# Designing a Minibinder Against a Rieske 2Fe-2S Domain

At the center of this site is a histidine from one of the two motifs that hold the iron-sulfur cluster in Rieske proteins. It is ringed by greasy residues, with acidic ones further out. The target is a Rieske 2Fe-2S domain-containing protein, and the binder is a 66-residue minibinder.

Target sequence: MPDFIRICSQSELPASGTVAEFTANGRALCVANLNGAISVLNGVCPHEEGPLGEGTIENGCVVCPWHGYGFDLRTGQAPDDPSMKVEVFESKLEDGELRAKL

Starting design: GLSPREERRISFQFIEDVRRAARAGRREEFDRLEREFLAFLARSSLSALRKRIGRRALERGRRRLQ

Backbone model:
């Protein structure tokens, strides 16, 4: 069973309304902050492998900077293409650190 | 008029087409698509974010052609 692993310190979290890229266990991750709600998603867009952690938040989705596909921050589902989704990992802020169950 | 979803779909198609033209080295096709895409973006109701994504896709394609 996967354990929670450290992603970053709380001070490294992206500002509200933004995303940032982090790497943990060799996996690229997208960390999103939407009004204080932190989401941790797989960082690789399934369309053409674009970097979601370099994207932008719009309407509750992270929008890939390459082709503009969005992925819902809660579910990982792409509203514009039901065949595409990204994994959303269970995460928590604990002891000043963001941890996720990868 | 076009719905927001229909405009997004058209934008996705333009981005794909300009990328293909650039990867194939088809400069004249890329130039035509660029003009059409910029005209579409200018008249569309797409958000500033999506217009920026479209322009960046053109920039990436132009750099690849050079």
């Amino acid at each position: 069973m996967p354990d929670f692993i450290r992603i970053c310190s709380q001070s490294e979290l992206p500002a509200s309304g933004t995303v940032a890229e982090f790497t943990a266990n060799g996996r690229a991750l997208c960390v999103a902050n939407l009004n204080g709600a932190i989401s941790v998603l797989n960082g690789v867009c399934p369309h053409e492998e674009g970097p979601l952690g370099e994207g932008t938040i719009e309407n509750g989705c992270v929008v890939c900077p390459w082709h503009g596909y969005g992925f819902d921050l809660r579910t990982g589902q792409a509203p514009d293409d039901p065949s595409m989704k990204v994994e959303v990992f269970e995460s928590k802020l604990e002891d000043g650190e963001l941890r996720a169950k990868l | 008029g076009l719905s927001p979803r229909e405009e997004r779909r058209i934008s996705f198609q333009f981005i794909e087409d300009v990328r293909r033209a650039a990867r194939a080295g088809r400069r004249e096709e890329f130039d035509r698509l660029e003009r059409e895409f910029l005209a579409f973006l200018a008249r569309s109701s797409l958000s500033a974010l999506r217009k920026r994504i479209g322009r960046r896709a053109l920039e990436r394609g132009r750099r690849r052609l050079q």

That histidine is H67 of the target. In the starting model, binder residues F12, I15 and I53 pack against it, while binder arginines reach the acidic target residues E48, E58 and D80. Everything here, structures and outcomes alike, is computed; nothing was measured in an assay, and whether any design really binds is unknown. Each step changes the running best, which at first is the starting design.

## The E58 side

Problem: Binder S47 sits in the loop before helix 3. In step 1, what does the mutation S47->R do?

Solution: Predicted binding is greatly reduced, so the starting design stays the running best. S47 hydrogen-bonds to target E58. The model of the variant is too uncertain to show what R47 does instead. Arginine's charge should suit E58, so its bulk may be the trouble in a spot that held a small serine.

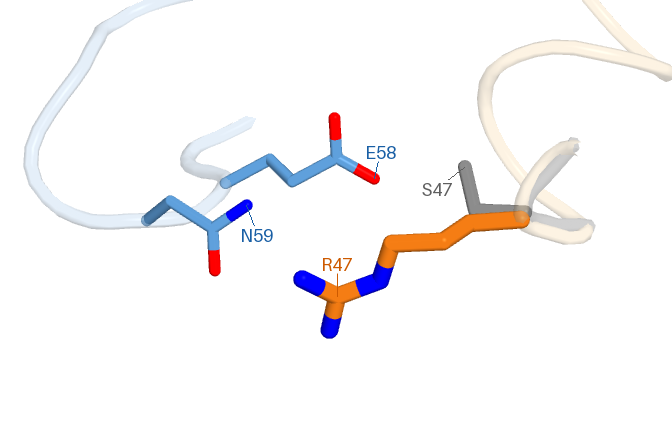
S47->R laid onto the earlier design's pose, with the old side chain gray, the new one orange, and target residues E58 and N59 blue. Each close-up shows one of several predicted models, with close polar atoms joined by dashes; the description keeps to bonds found in a majority of the models.

Problem: R50 lies on binder helix 3. Can an aromatic ring replace it, as in step 2's R50->Y?

Solution: The mutation is predicted to be very harmful and is dropped. R50 forms a salt bridge with target E58, and its side chain also hydrogen-bonds to the backbone of G68. No reliable placement emerges for Y50. A likely reason is that tyrosine has no positive charge to offer E58.

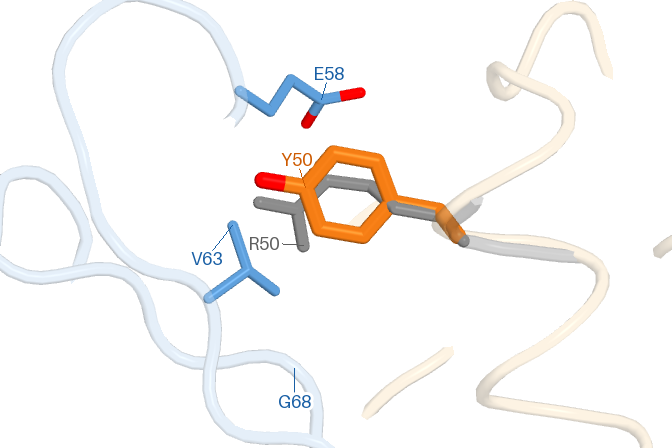
R50->Y laid onto the earlier design's pose, with target residues E58, V63 and G68.

## The E48 corner

Problem: R19, on binder helix 1, is a basic residue near an acidic one. What if its charge is reversed, as in step 3's R19->E?

Solution: Predicted binding is improved by a wide margin, and R19->E is carried forward in the new running best. This is surprising on charge alone: R19 had a salt bridge with target E48, and E19 now sits near that like charge. But E19 also packs against H67 and hydrogen-bonds to it, which probably outweighs the lost pairing.

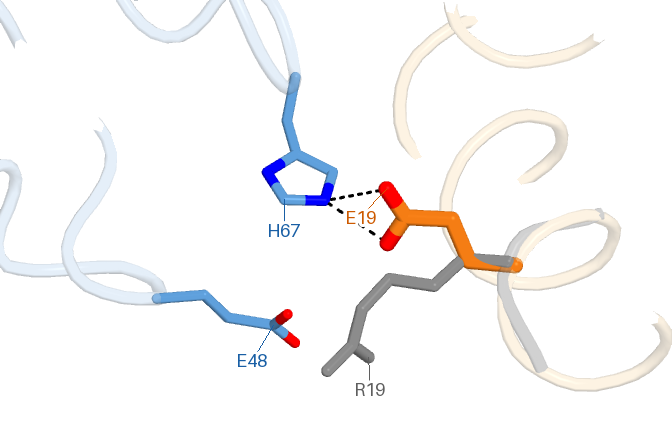
R19->E, with target residues E48 and H67.

Problem: In the running best, R23 on helix 1 is the basic residue facing this corner. Does step 4's R23->K, which keeps the charge, matter?

Solution: Predicted binding is essentially unchanged, and the running best stays as it was. R23 has a salt bridge with target E48, whereas K23 makes only slight contact with it. The pairing therefore seems to contribute little here.

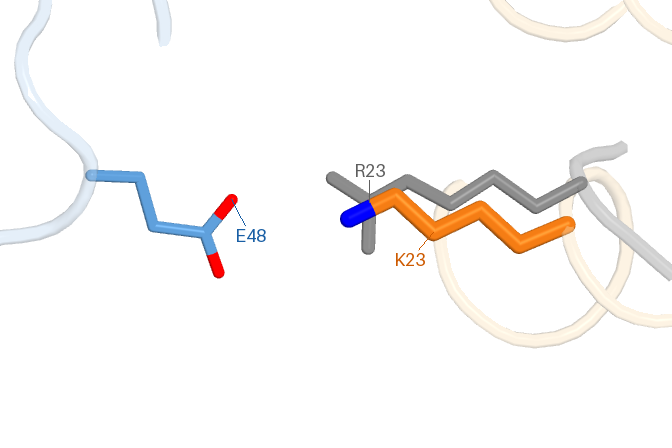
R23->K, with target residue E48.

## The greasy patch beside H67

Problem: I53 is a greasy residue on binder helix 3. Can it become charged, as in step 5's I53->K?

Solution: No: predicted binding falls sharply, and the mutation is not kept. I53 packs against target P65, H67 and G68. The variant's model is too unsure for K53's contacts to be read, but a charged side chain is probably a poor replacement for a greasy one in this packed spot.

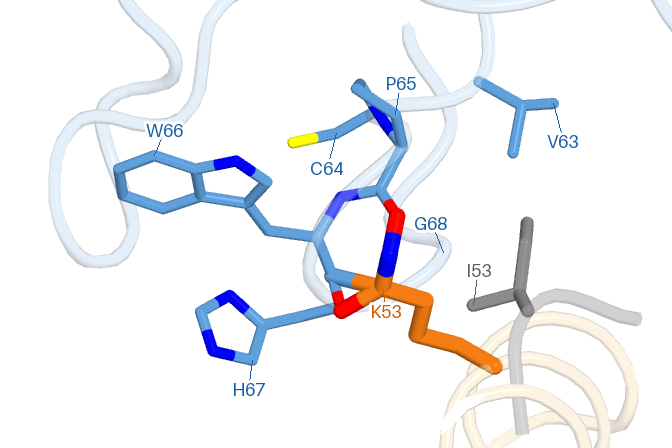
I53->K, with target residues V63, C64, P65, W66, H67 and G68.

Problem: One turn earlier on the same helix is L49. What does the same kind of swap, L49->K, do in step 6?

Solution: It is predicted to be strongly harmful, and the running best stands. L49 packs against target T56, E58 and V63. The model gives no dependable position for K49. Although E58 could attract a lysine, losing the greasy contact with V63 may cost more.

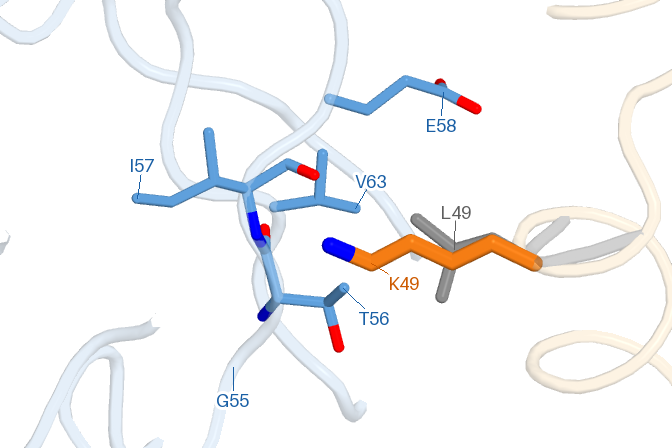
L49->K laid onto the earlier design's pose, with target residues G55, T56, I57, E58 and V63.

Problem: If charge is unwelcome at position 53, is a small greasy residue enough? Step 7 tries I53->A.

Solution: Predicted binding is again much reduced, and I53 remains. Alanine adds no charge, but it is far smaller than isoleucine and probably fills too little of the space against P65, H67 and G68. Its modelled pose is too uncertain to confirm this.

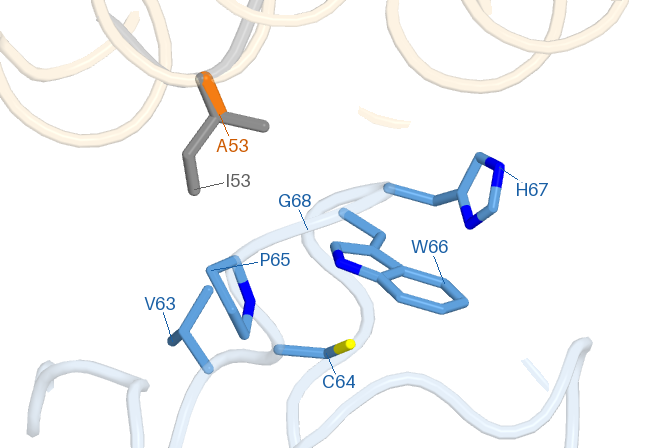
I53->A laid onto the earlier design's pose, with target residues V63, C64, P65, W66, H67 and G68.

## Around H47 and back to E58

Problem: E16 is an acidic residue on binder helix 1. Would a greasy one serve better, as in step 8's E16->L?

Solution: The mutation is predicted to be very harmful, so E16 stays. Yet the contacts are slight on both sides of the change: E16 grazes target H47 and Y69, and L16 grazes only H47. They are too weak to explain so large a drop.

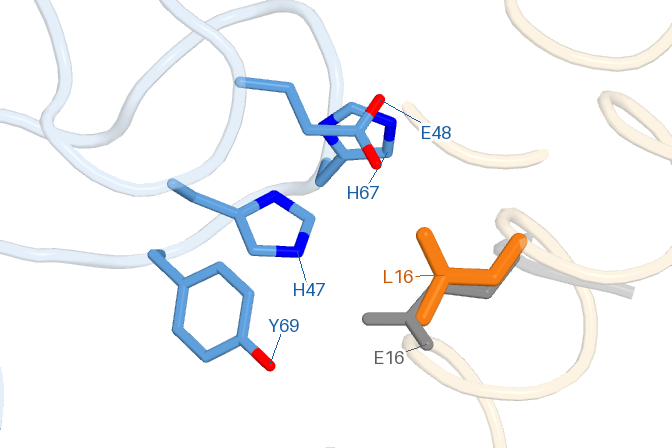
E16->L, with target residues H47, E48, H67 and Y69.

Problem: Position 50 has been tried with a ring. What about a long, flexible, uncharged chain, as in step 9's R50->M?

Solution: Predicted binding is heavily reduced, and R50 is kept. Methionine, like tyrosine, cannot replace the salt bridge with target E58, which likely accounts for at least part of the loss. M50 has no trustworthy pose, so its own contacts stay unknown.

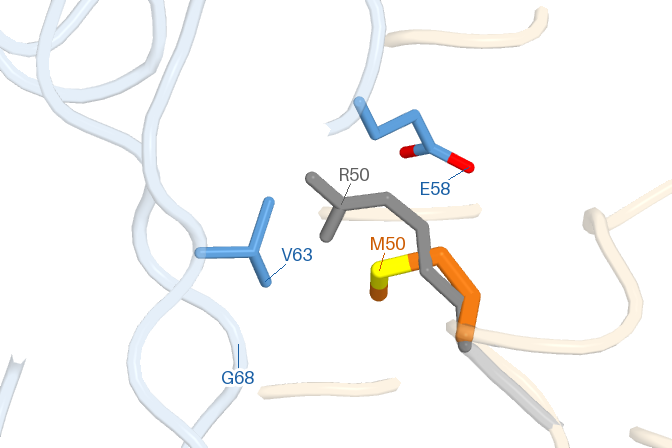
R50->M laid onto the earlier design's pose, with target residues E58, V63 and G68.

## From D80 across to H67

Problem: R8 lies near the start of binder helix 1. Does it need its charge? Step 10 tests R8->V.

Solution: It seems so, since predicted binding drops by a large margin and the mutation is rejected. R8 packs against target D80 and forms a salt bridge with it. Valine is uncharged and cannot form that bridge, though the variant's model is too doubtful to show what V8 does.

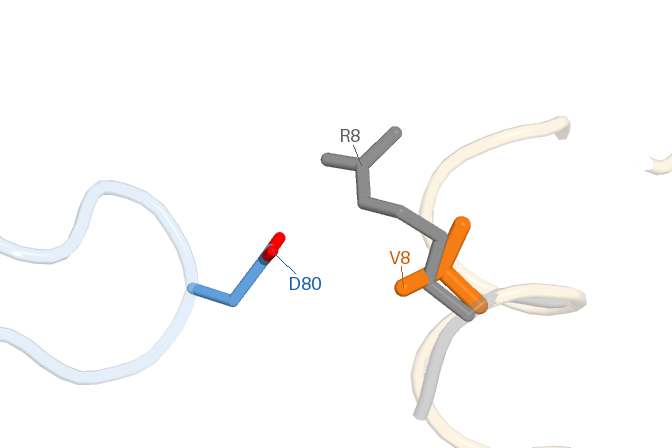
R8->V, with target residue D80.

Problem: I15, also on helix 1, is greasy. Can it lose a little bulk, as in step 11's I15->V?

Solution: Even this mild mutation is predicted to be very harmful, and it is not carried forward. Both I15 and V15 pack against target H67, so the listed contacts do not explain the result. Valine's slightly smaller size is the only obvious difference.

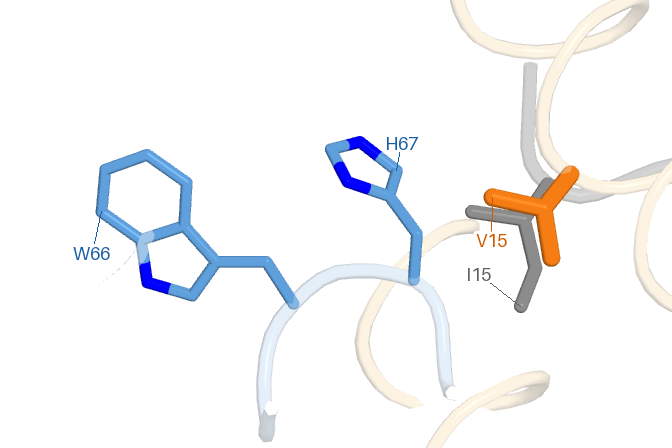
I15->V, with target residues W66 and H67.

Problem: Step 12 returns to position 8 but keeps the positive charge. Is R8->K a safe exchange?

Solution: Predicted binding is greatly reduced here too, so arginine stays. K8 still packs against target D80 and still forms the salt bridge, so the contacts leave the drop unexplained. Positive charge alone does not appear to be enough at this position.

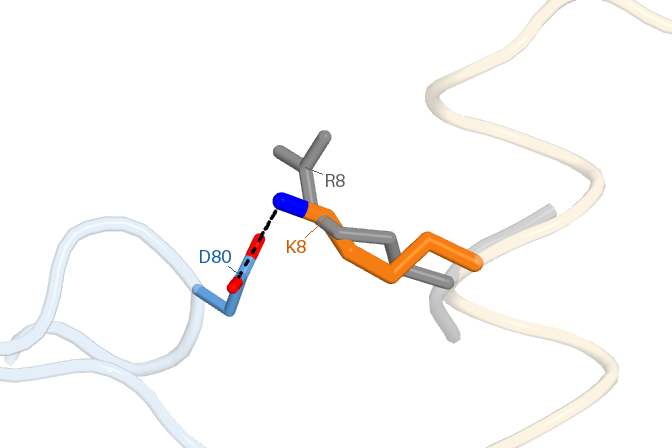
R8->K, with target residue D80.

Problem: Position 53 has seen a charged residue and a small one. Would a large aromatic fit, as in step 13's I53->Y?

Solution: Predicted binding is once more far lower, and I53 holds its place. Tyrosine is bulkier than isoleucine and carries a polar hydroxyl, so it may not fit against P65, H67 and G68. With no firm pose for Y53, that remains a guess.

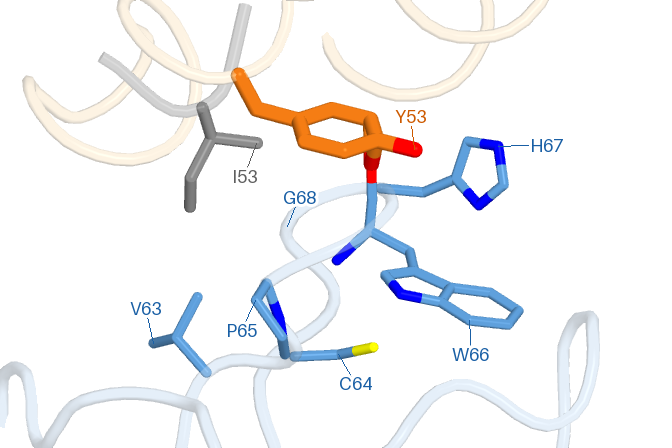
I53->Y, with target residues V63, C64, P65, W66, H67 and G68.

## The stretch from Y69 to D80

Problem: F12, on helix 1, packs against target H67, G68, Y69 and D80. What if this ring becomes a long basic chain, as in step 14's F12->R?

Solution: Predicted binding is improved, clearly though less dramatically than with R19->E, and F12->R joins it in the running best. R12 still packs against H67, Y69 and D80. It adds a salt bridge with D80 and a side-chain hydrogen bond to the backbone of G68. Binder R5 also gains a hydrogen bond to the backbone of D80. The new charge pairing with D80 is a plausible reason for the gain.

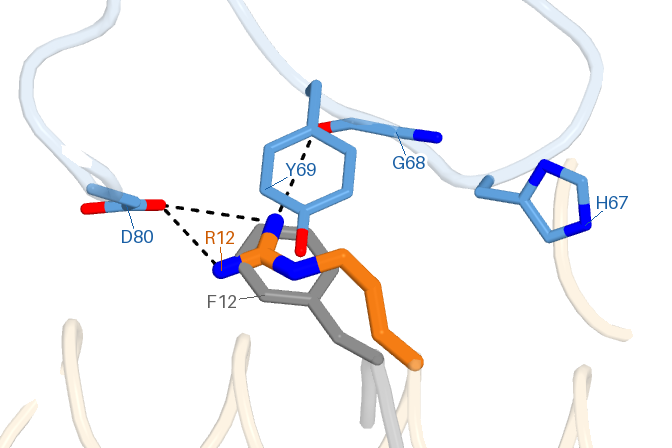
F12->R, with target residues H67, G68, Y69 and D80.

Problem: Is R5, near the start of helix 1, needed for that gain? Step 15 removes most of its side chain with R5->A.

Solution: The mutation is predicted to be harmless, with binding about the same, and the running best is left as it is. A5 only grazes target D80, losing R5's packing and hydrogen bond there. R12's hydrogen bond to G68 disappears as well. Neither bond seems essential to the prediction.

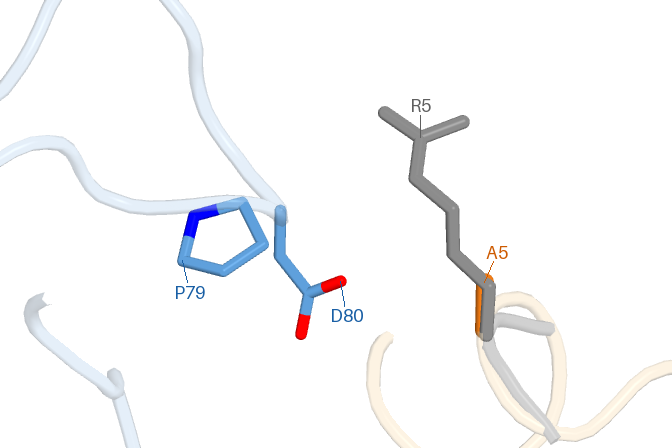
R5->A, with target residues P79 and D80.

Problem: Position 19 now holds glutamate beside an acidic target residue. Would a neutral, greasy side chain do better, as in step 16's E19->L?

Solution: Predicted binding is much reduced, and E19 stays. L19 escapes the like charge of target E48, but it loses the hydrogen bond to H67 and most of the packing there. The hydrogen bonds of R5 and R12 vanish too, but step 15 loses both without harm. The lost contact with H67 is therefore the likelier cause.

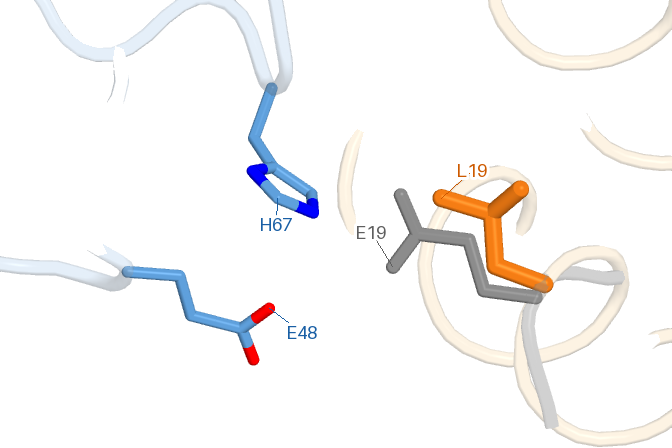
E19->L, with target residues E48 and H67.

## The whole interface

The overall best is the running best from step 14, which carries R19->E + F12->R. Its predicted binding is far better than the starting design's.

Final design: GLSPREERRISRQFIEDVERAARAGRREEFDRLEREFLAFLARSSLSALRKRIGRRALERGRRRLQ

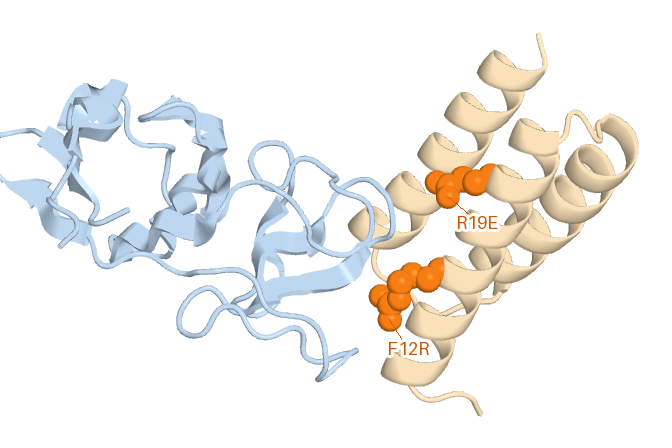
The whole final complex, with the target pale blue, the binder pale orange, and the side chains that differ from the start shown as orange spheres.

## What this target wants from a binder

The predictions favor a greasy core flanked by well-placed polar and charged residues. At binder position 53, isoleucine beats lysine, alanine and tyrosine, so a mid-sized greasy side chain looks best against P65 and G68. L49 should also stay greasy beside V63, at least rather than become lysine. I15 is best left alone, since even valine is predicted to be costly.

Around this core, arginine is favored at position 50, facing E58, and at position 8, facing D80. Lysine fails at position 8 for reasons the contacts do not show. Arginine also beats phenylalanine at position 12, where it can both pack and pair with D80. At position 19, glutamate that reaches H67 is preferred to arginine or leucine, despite E48 nearby. Keep E16 and the small S47 as well, though each was tested with only one replacement. R5 and R23 look more tolerant.

Avoid putting lysine into the greasy patch or removing the charge that faces E58. Be wary, too, of judging a mutation by charge matching alone: the predictions reward giving up a salt bridge with E48 for contact with H67.